The target is a cupin domain-containing protein from Bradyrhizobium.

Target sequence: MKFAYLGSVIMLLAAPLRAGENGIVEKPILSTSTTAIDQPLVLSLDDPQVTVSVYEIRPGTVLPEHQHKYPRYGYVLSGQLRVTYTATGRSDVYGPGDFVVEAIERWHTGRAEGLEPVKLLVIDQVERGQKNIDIRK

Starting binder sequence: MKVTKEVEFYLIFNEEEIGEKARAKSEEEANKALKLLPGNKLRIEVQAKLIEDGDDEYLAVKFIAEIISEEEEE

Predicted starting complex, target first:
Amino acid sequence: MKFAYLGSVIMLLAAPLRAGENGIVEKPILSTSTTAIDQPLVLSLDDPQVTVSVYEIRPGTVLPEHQHKYPRYGYVLSGQLRVTYTATGRSDVYGPGDFVVEAIERWHTGRAEGLEPVKLLVIDQVERGQKNIDIRK
Amino acid sequence: MKVTKEVEFYLIFNEEEIGEKARAKSEEEANKALKLLPGNKLRIEVQAKLIEDGDDEYLAVKFIAEIISEEEEE
Repeated sequence: MKFAYLGSVIMLLAAPLRAGENGIVEKPILSTSTTAIDQPLVLSLDDPQVTVSVYEIRPGTVLPEHQHKYPRYGYVLSGQLRVTYTATGRSDVYGPGDFVVEAIERWHTGRAEGLEPVKLLVIDQVERGQKNIDIRK
Repeated sequence: MKVTKEVEFYLIFNEEEIGEKARAKSEEEANKALKLLPGNKLRIEVQAKLIEDGDDEYLAVKFIAEIISEEEEE
């Protein structure tokens, strides 16, 4: 049984790339055309609006069950956020430096885990004037 | 699905640019780009990366919006 190692490198090339010229370094986080649960990232907007917000969630808070009708993108600035999808029980955890394309029209809950507040930079792509959160009643 | 036109734009943030005024500026730039495509069915590709430039660090979020042909997407 000794092998095999093969090395199909698969091109792990990832490169821990060296800092670029002139000291500029680019570190990719995410490149996708789908949401965190693999839905196509597609929308139709008559009067588009992008809004950018910062949210802070106290440690231990459990957000009410909610969903988003429009695309929402999150970047975790601090803390640990657990997202649990109601229908499937799937749970994902996001920490500082993680970027998430949130699920569209899927009920989920969020929990701020750990001892630090969860701080999120949030980008919404909506119809002008519309909110992008629907709380389950 | 058939792509007939693409528009791309960026949102750039650092800790000094996360305040409300700086966020409104990023919103304005993005919204200008989106006005070129109103009323279209769009497929979005998003690319997020960190850029370190000396002592400065930025989050750059690039959006590529592709117009999807109306008749052939069905």

All structures here are predicted, and the effect of each edit is inferred from those predictions rather than measured.

## Step 1: positions 15 and 45

E15→V + E45→Q is expected to hurt badly. In the parent sequence, the binder's loop residue E15 has no consistent contact with the target, and E45, on its second strand, only grazes target S31, T32 and S33. The variant cannot be placed reliably on the target, so there are no new contacts to examine. Neither edit is kept.

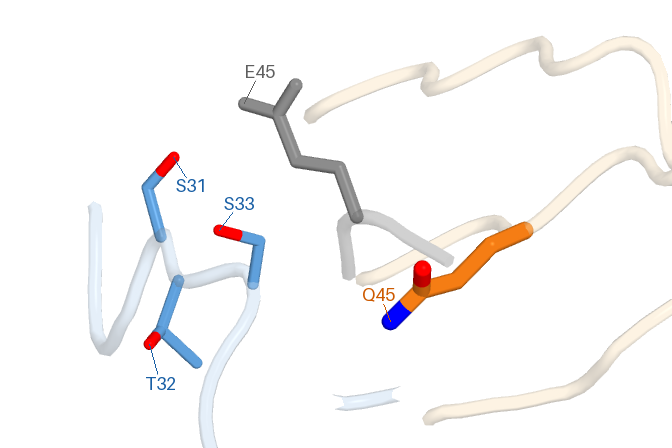
E45→Q is overlaid on the parent's pose near target S31, T32 and S33, with the old side chain gray, the new one orange and target residues blue. These views use one predicted model apiece and draw its polar contacts as dashes; the discussion ignores those that don't recur across predictions.

## Step 2: positions 42 and 45

With L42→M + E45→A, the modelled interface deteriorates sharply, and again no dependable pose emerges. Binder L42 pairs with target L43 through a backbone hydrogen bond, which methionine could also form. Both failed variants replace E45, which casts suspicion on that position without isolating it. The parent sequence stands.

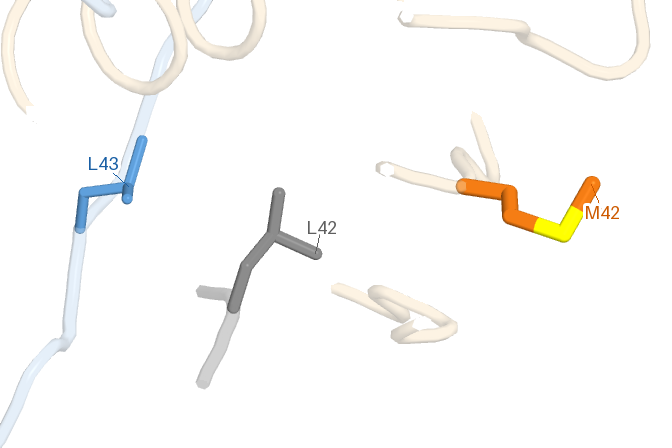
L42→M is overlaid on the parent's pose beside target L43.

## Step 3: position 45

E45→Q alone is expected to hurt severely, leaving the binder's placement uncertain. Glutamine keeps roughly the shape of glutamate but removes its charge. In this parent sequence, that edit is enough to produce a loss like the one in step 1, although E45's faint contacts with target S31 to S33 do not explain why. It is discarded.

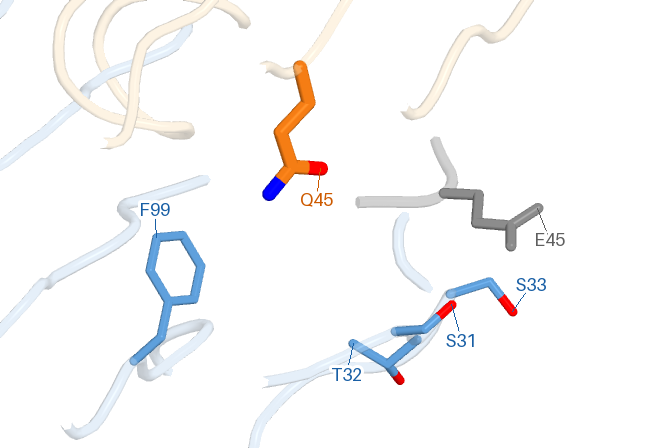
E45→Q is superimposed on the parent's pose with target S31, T32, S33 and F99.

## Step 4: position 31

N31→Y leaves the modelled interface about as good as before. On the binder's helix, N31 rests against target Q49 and hydrogen-bonds to the backbone of target V50. The bulkier tyrosine gives up both and reaches target R128. The asparagine's contacts therefore appear replaceable, but the exchange brings no advantage and is not adopted.

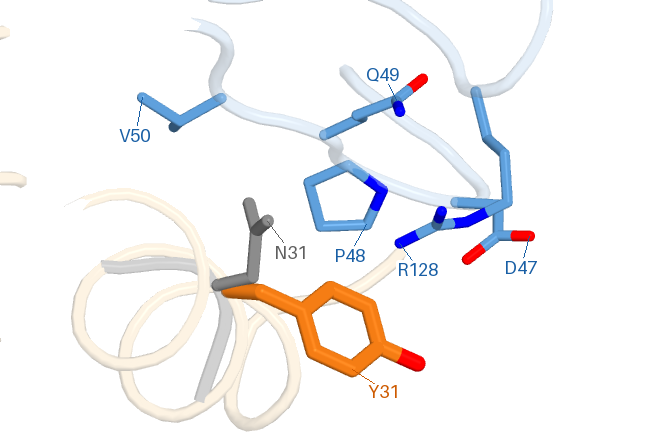
N31→Y is shown with target D47, P48, Q49, V50 and R128.

## Step 5: position 52

E52→L makes no appreciable predicted difference. At the end of the binder's second strand, E52 forms a backbone hydrogen bond with target V25 and a salt bridge with target K27. Leucine keeps the backbone bond and still lies against the lysine, but cannot pair with its charge. The salt bridge seems dispensable, though the parent sequence retains E52.

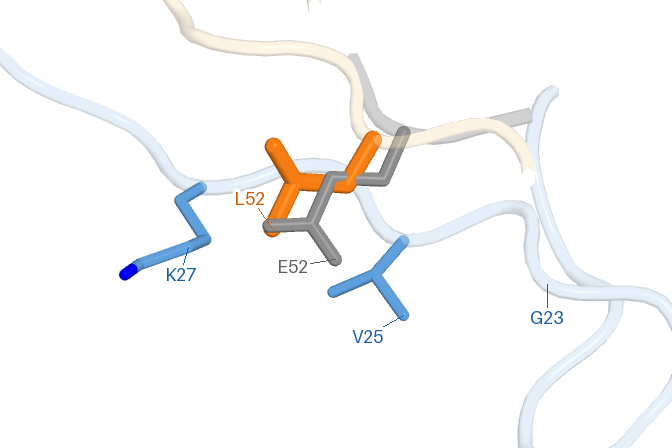
E52→L is shown with target G23, V25 and K27.

## Step 6: positions 42 and 52

The modelled interface holds level under L42→Y + E52→I. Binder Y42 preserves the backbone bond to target L43, and I52 preserves the one to target V25 while losing side-chain contact with target K27. Both positions plausibly contribute mainly through strand pairing, which many side chains can support. The pair is not carried forward.

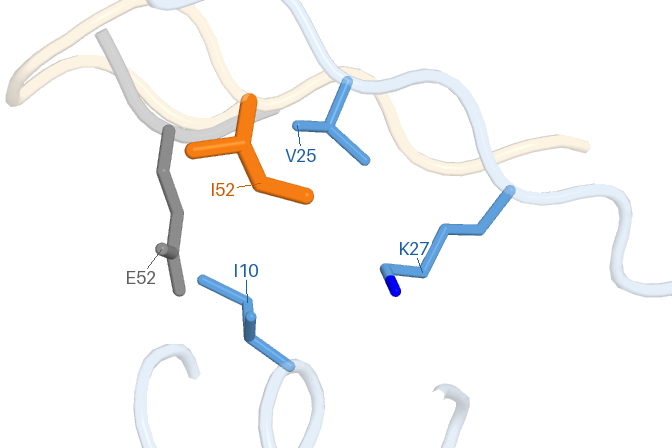
E52→I is shown with target I10, V25 and K27.

## Step 7: positions 27 and 49

E27→D + K49→S is expected neither to help nor to hurt. Helix residue E27 contacts target T51 and V52 and hydrogen-bonds to the V52 backbone, whereas the shorter aspartate only brushes target V50. On the binder's second strand, S49 replaces the lysine's salt bridge to target E26 with a hydrogen bond. These polar interactions appear to have some latitude, and the parent sequence stays unchanged.

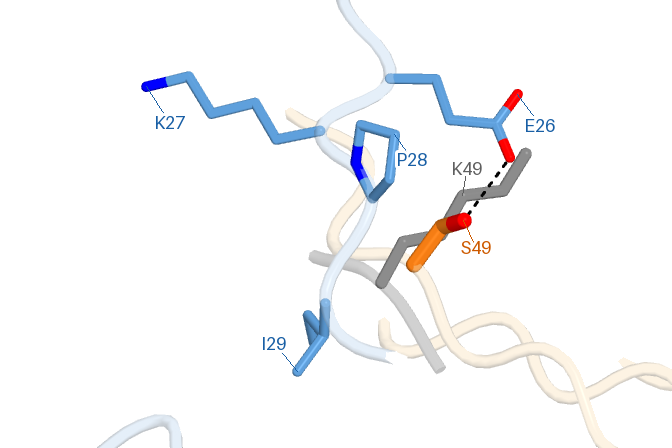
K49→S is shown with target E26, K27, P28 and I29, with the old binder superimposed on the new pose.

## Step 8: positions 26 and 50

S26→L + L50→I is expected to help. Binder position 26, in the helix, makes no sustained target contact as either residue. I50, like the leucine before it, bonds to the backbone of target K27 and sits against target I29.

The contacts at these positions do not explain the gain. Leucine generally favors helices more than serine does, and β-branched isoleucine suits strands, so either edit might stabilize the binder's own structure. Both enter the parent sequence.

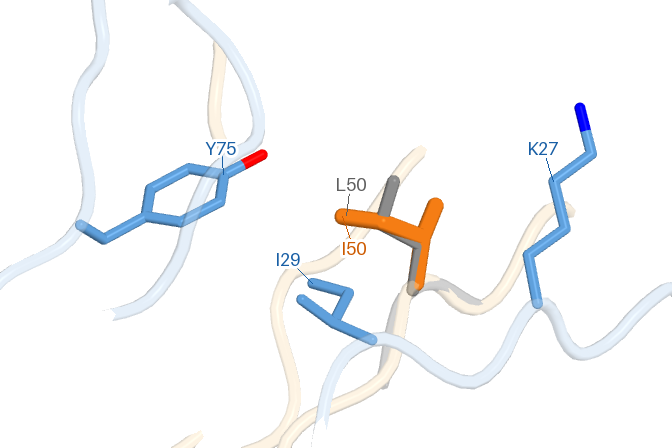
L50→I is shown with target K27, I29 and Y75, with the old binder superimposed on the new pose.

## Step 9: position 15

The modelled interface improves with E15→V. In the current parent sequence, this loop glutamate grazes target L77. Valine lightly touches both Y75 and L77 of the target, and binder I50 gains contact with Y75. A small nonpolar residue probably suits the edge of this hydrophobic patch better than a carboxylate. The edit, which accompanied the damaging E45→Q in step 1, is now kept.

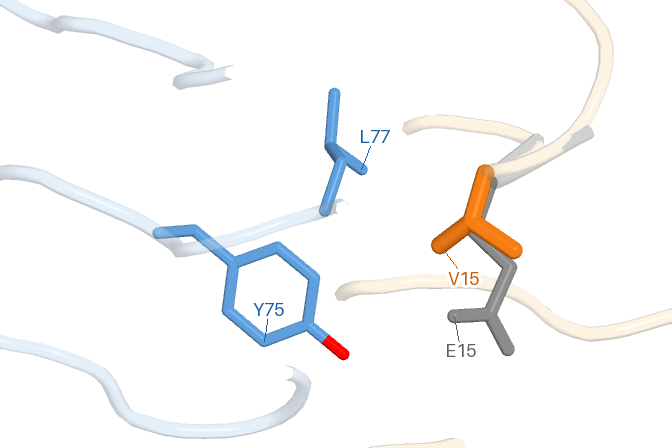
E15→V is shown beside target Y75 and L77.

## Step 10: positions 27 and 63

E27→D + F63→S causes a large deterioration in the modelled interface. Binder D27 loses the glutamate's hold on target T51 and V52. On the third strand, F63 lies against target Y73, I123 and Q125, while serine offers only a hydrogen bond to Q125. Since E27→D was tolerated in step 7, removing the aromatic ring is the likelier cause, although that step had a different parent and partner edit. Both edits are dropped.

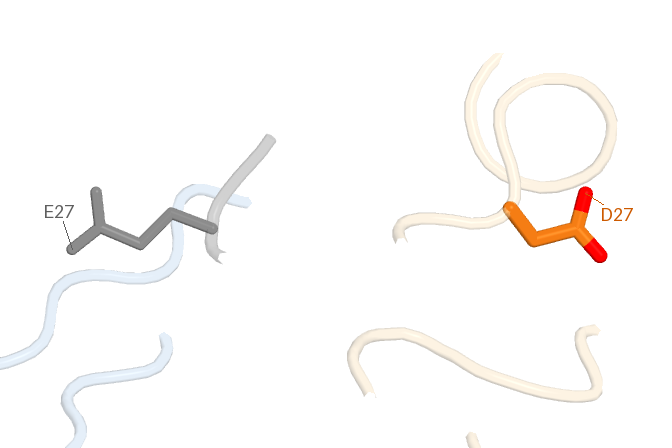
E27→D is shown with the old binder superimposed on the new pose and no target residue near enough to draw.

## Step 11: positions 59 and 63

L59→K + F63→R is expected to hurt greatly, and no credible pose is found. In the parent sequence, these third-strand residues cover a largely nonpolar surface: L59 meets target Y75, and F63 meets target Y73 and I123. Burying positive charges there would probably be costly, but the two effects cannot be separated. Neither edit is retained.

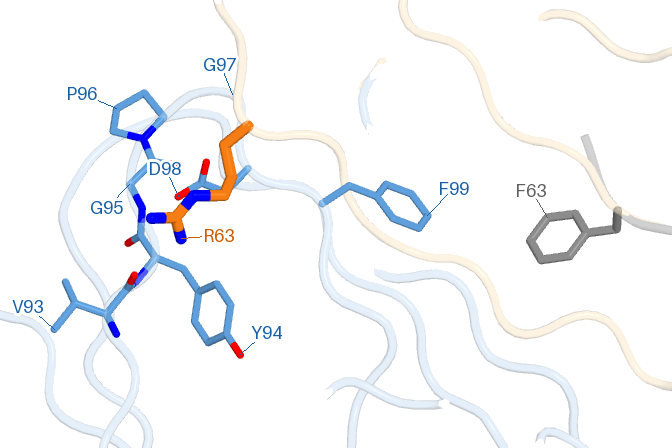
F63→R is overlaid on the parent's pose, with target V93 through F99 drawn.

## Step 12: positions 46 and 61

Under V46→E + V61→A, the modelled interface deteriorates steeply. Binder E46 keeps the valine's backbone bond to target T32 and its contacts with target Y73 and F99, and also reaches target V101. That puts a carboxylate among aromatic and aliphatic side chains. Binder A61 still meets F99 but no longer reaches target I123. A buried charge, a cavity or both could account for the loss, and the pair is rejected.

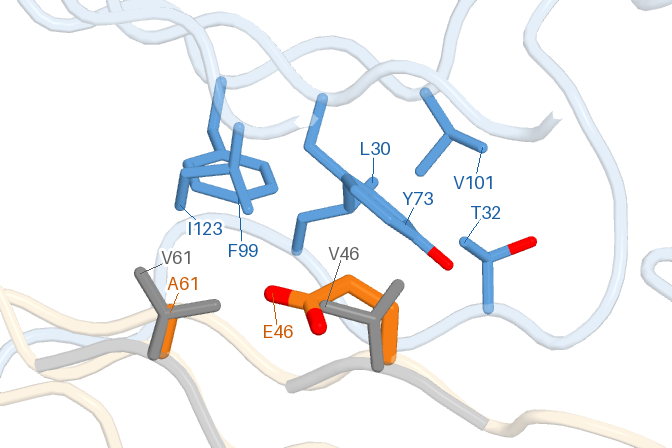
V46→E + V61→A is shown with target L30, T32, Y73, F99, V101 and I123.

## Step 13: positions 35 and 46

K35→E + V46→H is also expected to do substantial harm. Helix residue K35 sits near the like-charged target R128, and glutamate removes that pairing without forming a lasting contact. Binder H46 hydrogen-bonds to target Y73 but loses target F99, while binder I44 and V61 lose target L41 and I123, respectively. With step 12, this suggests that larger polar residues fit poorly at position 46, though neither step isolates it. The parent sequence is unchanged.

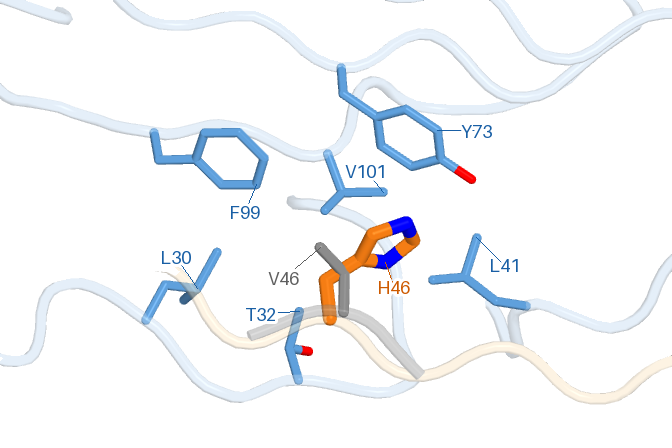
V46→H is shown with target L30, T32, L41, Y73, F99 and V101.

## Step 14: positions 34 and 38

L34→F + P38→A improves the modelled interface. On the binder's helix, L34 contacts only target P48, whereas phenylalanine spans target P48, V50 and Q125, the last of which binder F63 gives up. In the following loop, A38 settles against P48, where the proline had no stable contact. Fuller nonpolar coverage around P48 plausibly explains the gain, with the credit unresolved between the edits. Both join the parent sequence.

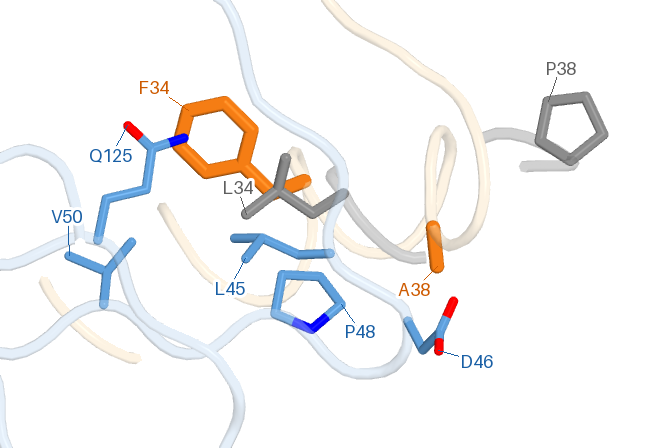
L34→F + P38→A is shown with target L45, D46, P48, V50 and Q125.

## Step 15: positions 31 and 45

N31→S + E45→Q has essentially no predicted effect. Binder S31 keeps the hydrogen bond to the target V50 backbone but loses target Q49. Binder E45 by now hydrogen-bonds to target S31, and glutamine does the same. The contrast with step 3 shows that the cost of E45→Q depends on the surrounding sequence, perhaps because the improved parent has more margin. The edits are not kept.

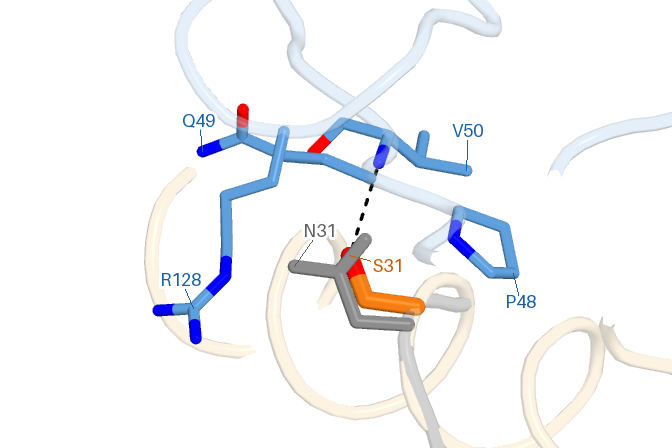
N31→S is shown with target P48, Q49, V50 and R128.

## Step 16: positions 30 and 57

The modelled interface is about unchanged by A30→V + E57→K. Valine at helix position 30 rests on target V50, as alanine does. Position 57, on the binder's third strand, only skims target Y75 with either charge. Binder F34 gains contact with target L45 and Q49, while binder I44 loses target L43. This rearrangement yields no net benefit, so the parent sequence remains.

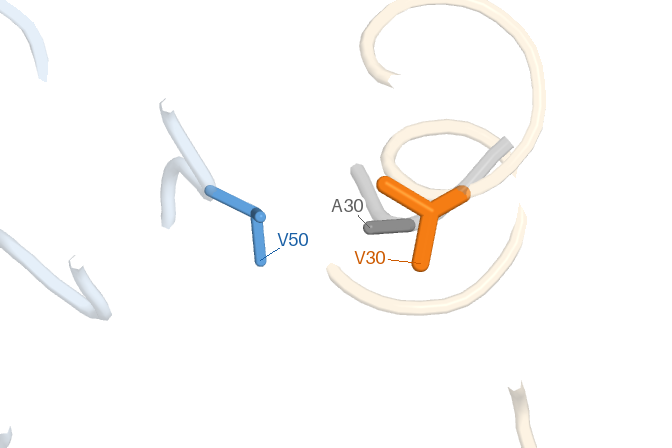
A30→V is shown beside target V50.

## Step 17: positions 8 and 68

E8→N + I68→V is expected to be neutral. Position 8, on the binder's first strand, forms no persistent target contact before or after. Shortening loop residue I68 removes its contact with target V42, which thus appears to contribute little. Neither edit is adopted.

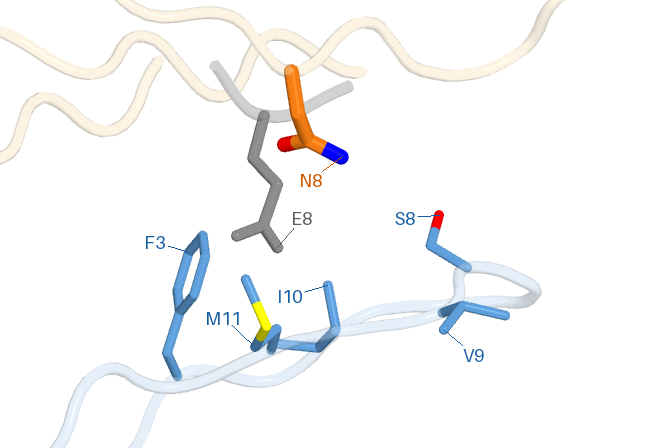
E8→N is shown with target F3, S8, V9, I10 and M11.

## Step 18: position 13

F13→W is expected to hurt. On the binder's first strand, F13 nestles against target V52, L121 and I123. Tryptophan keeps only L121, while binder I18 loses L121 and binder V61 loses I123. The larger ring probably fits this hydrophobic site poorly and disturbs its neighbors, so phenylalanine stays.

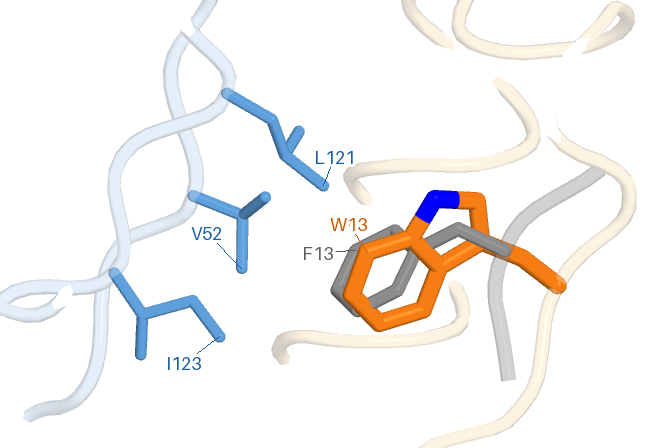
F13→W is shown with target V52, L121 and I123.

## Step 19: position 30

A30→G leaves the modelled interface much as it was. Without alanine's methyl group, this helix position retains only marginal contact with target V50. Together with step 16, this suggests that position 30 accepts several small residues without a clear preference. The edit is not kept.

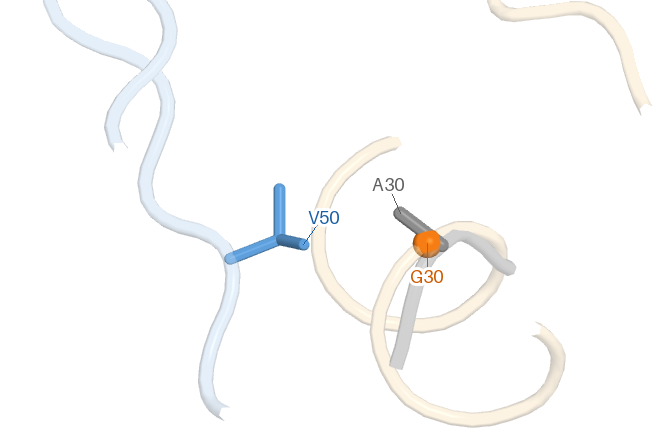
A30→G is shown beside target V50.

## The resulting design

The best design carries E15→V + S26→L + L34→F + P38→A + L50→I. Its modelled interface is far better than that of the starting binder and is predicted with confidence.

Final binder sequence: MKVTKEVEFYLIFNVEEIGEKARAKLEEEANKAFKLLAGNKLRIEVQAKIIEDGDDEYLAVKFIAEIISEEEEE

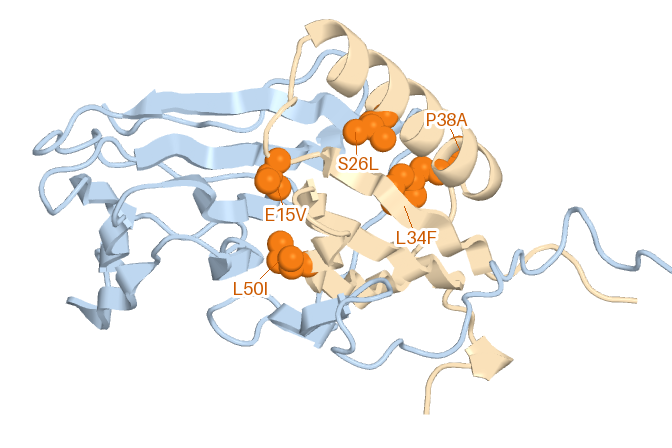
The whole final complex shows the target in pale blue and the binder in pale orange, with side chains that differ from the start as orange spheres.

## What the predictions favor

The predictions favor a binder that pairs a strand with the target and covers the neighboring hydrophobic surface. Backbone hydrogen bonds join binder positions 46, 48, 50 and 52 to the target stretch from V25 to T32, and positions 39 to 44 to target L41 to L45. Positions 42 and 52 accept quite different side chains while this pairing holds.

The nonpolar contacts appear more demanding. The favored arrangement has binder V46 against target Y73 and F99, I50 and L59 against Y75, V61 against F99 and I123, and F63 against Y73 and I123. Charged, polar or much smaller replacements at 46, 59, 61 and 63 are best avoided, although the evidence comes from paired edits. Binder position 13 prefers phenylalanine to tryptophan against target V52, L121 and I123. At the margins, the predictions favor binder V15 near target Y75 and L77, F34 together with A38 around target P48, and L26 together with I50.

The salt bridges from binder K49 and E52 can be lost at little predicted cost, and new hydrogen bonds do not rescue variants that give up hydrophobic contact. Binder positions 30 and 31 are permissive. Glutamate remains the safer choice at binder position 45, where glutamine is tolerated only in a later sequence context.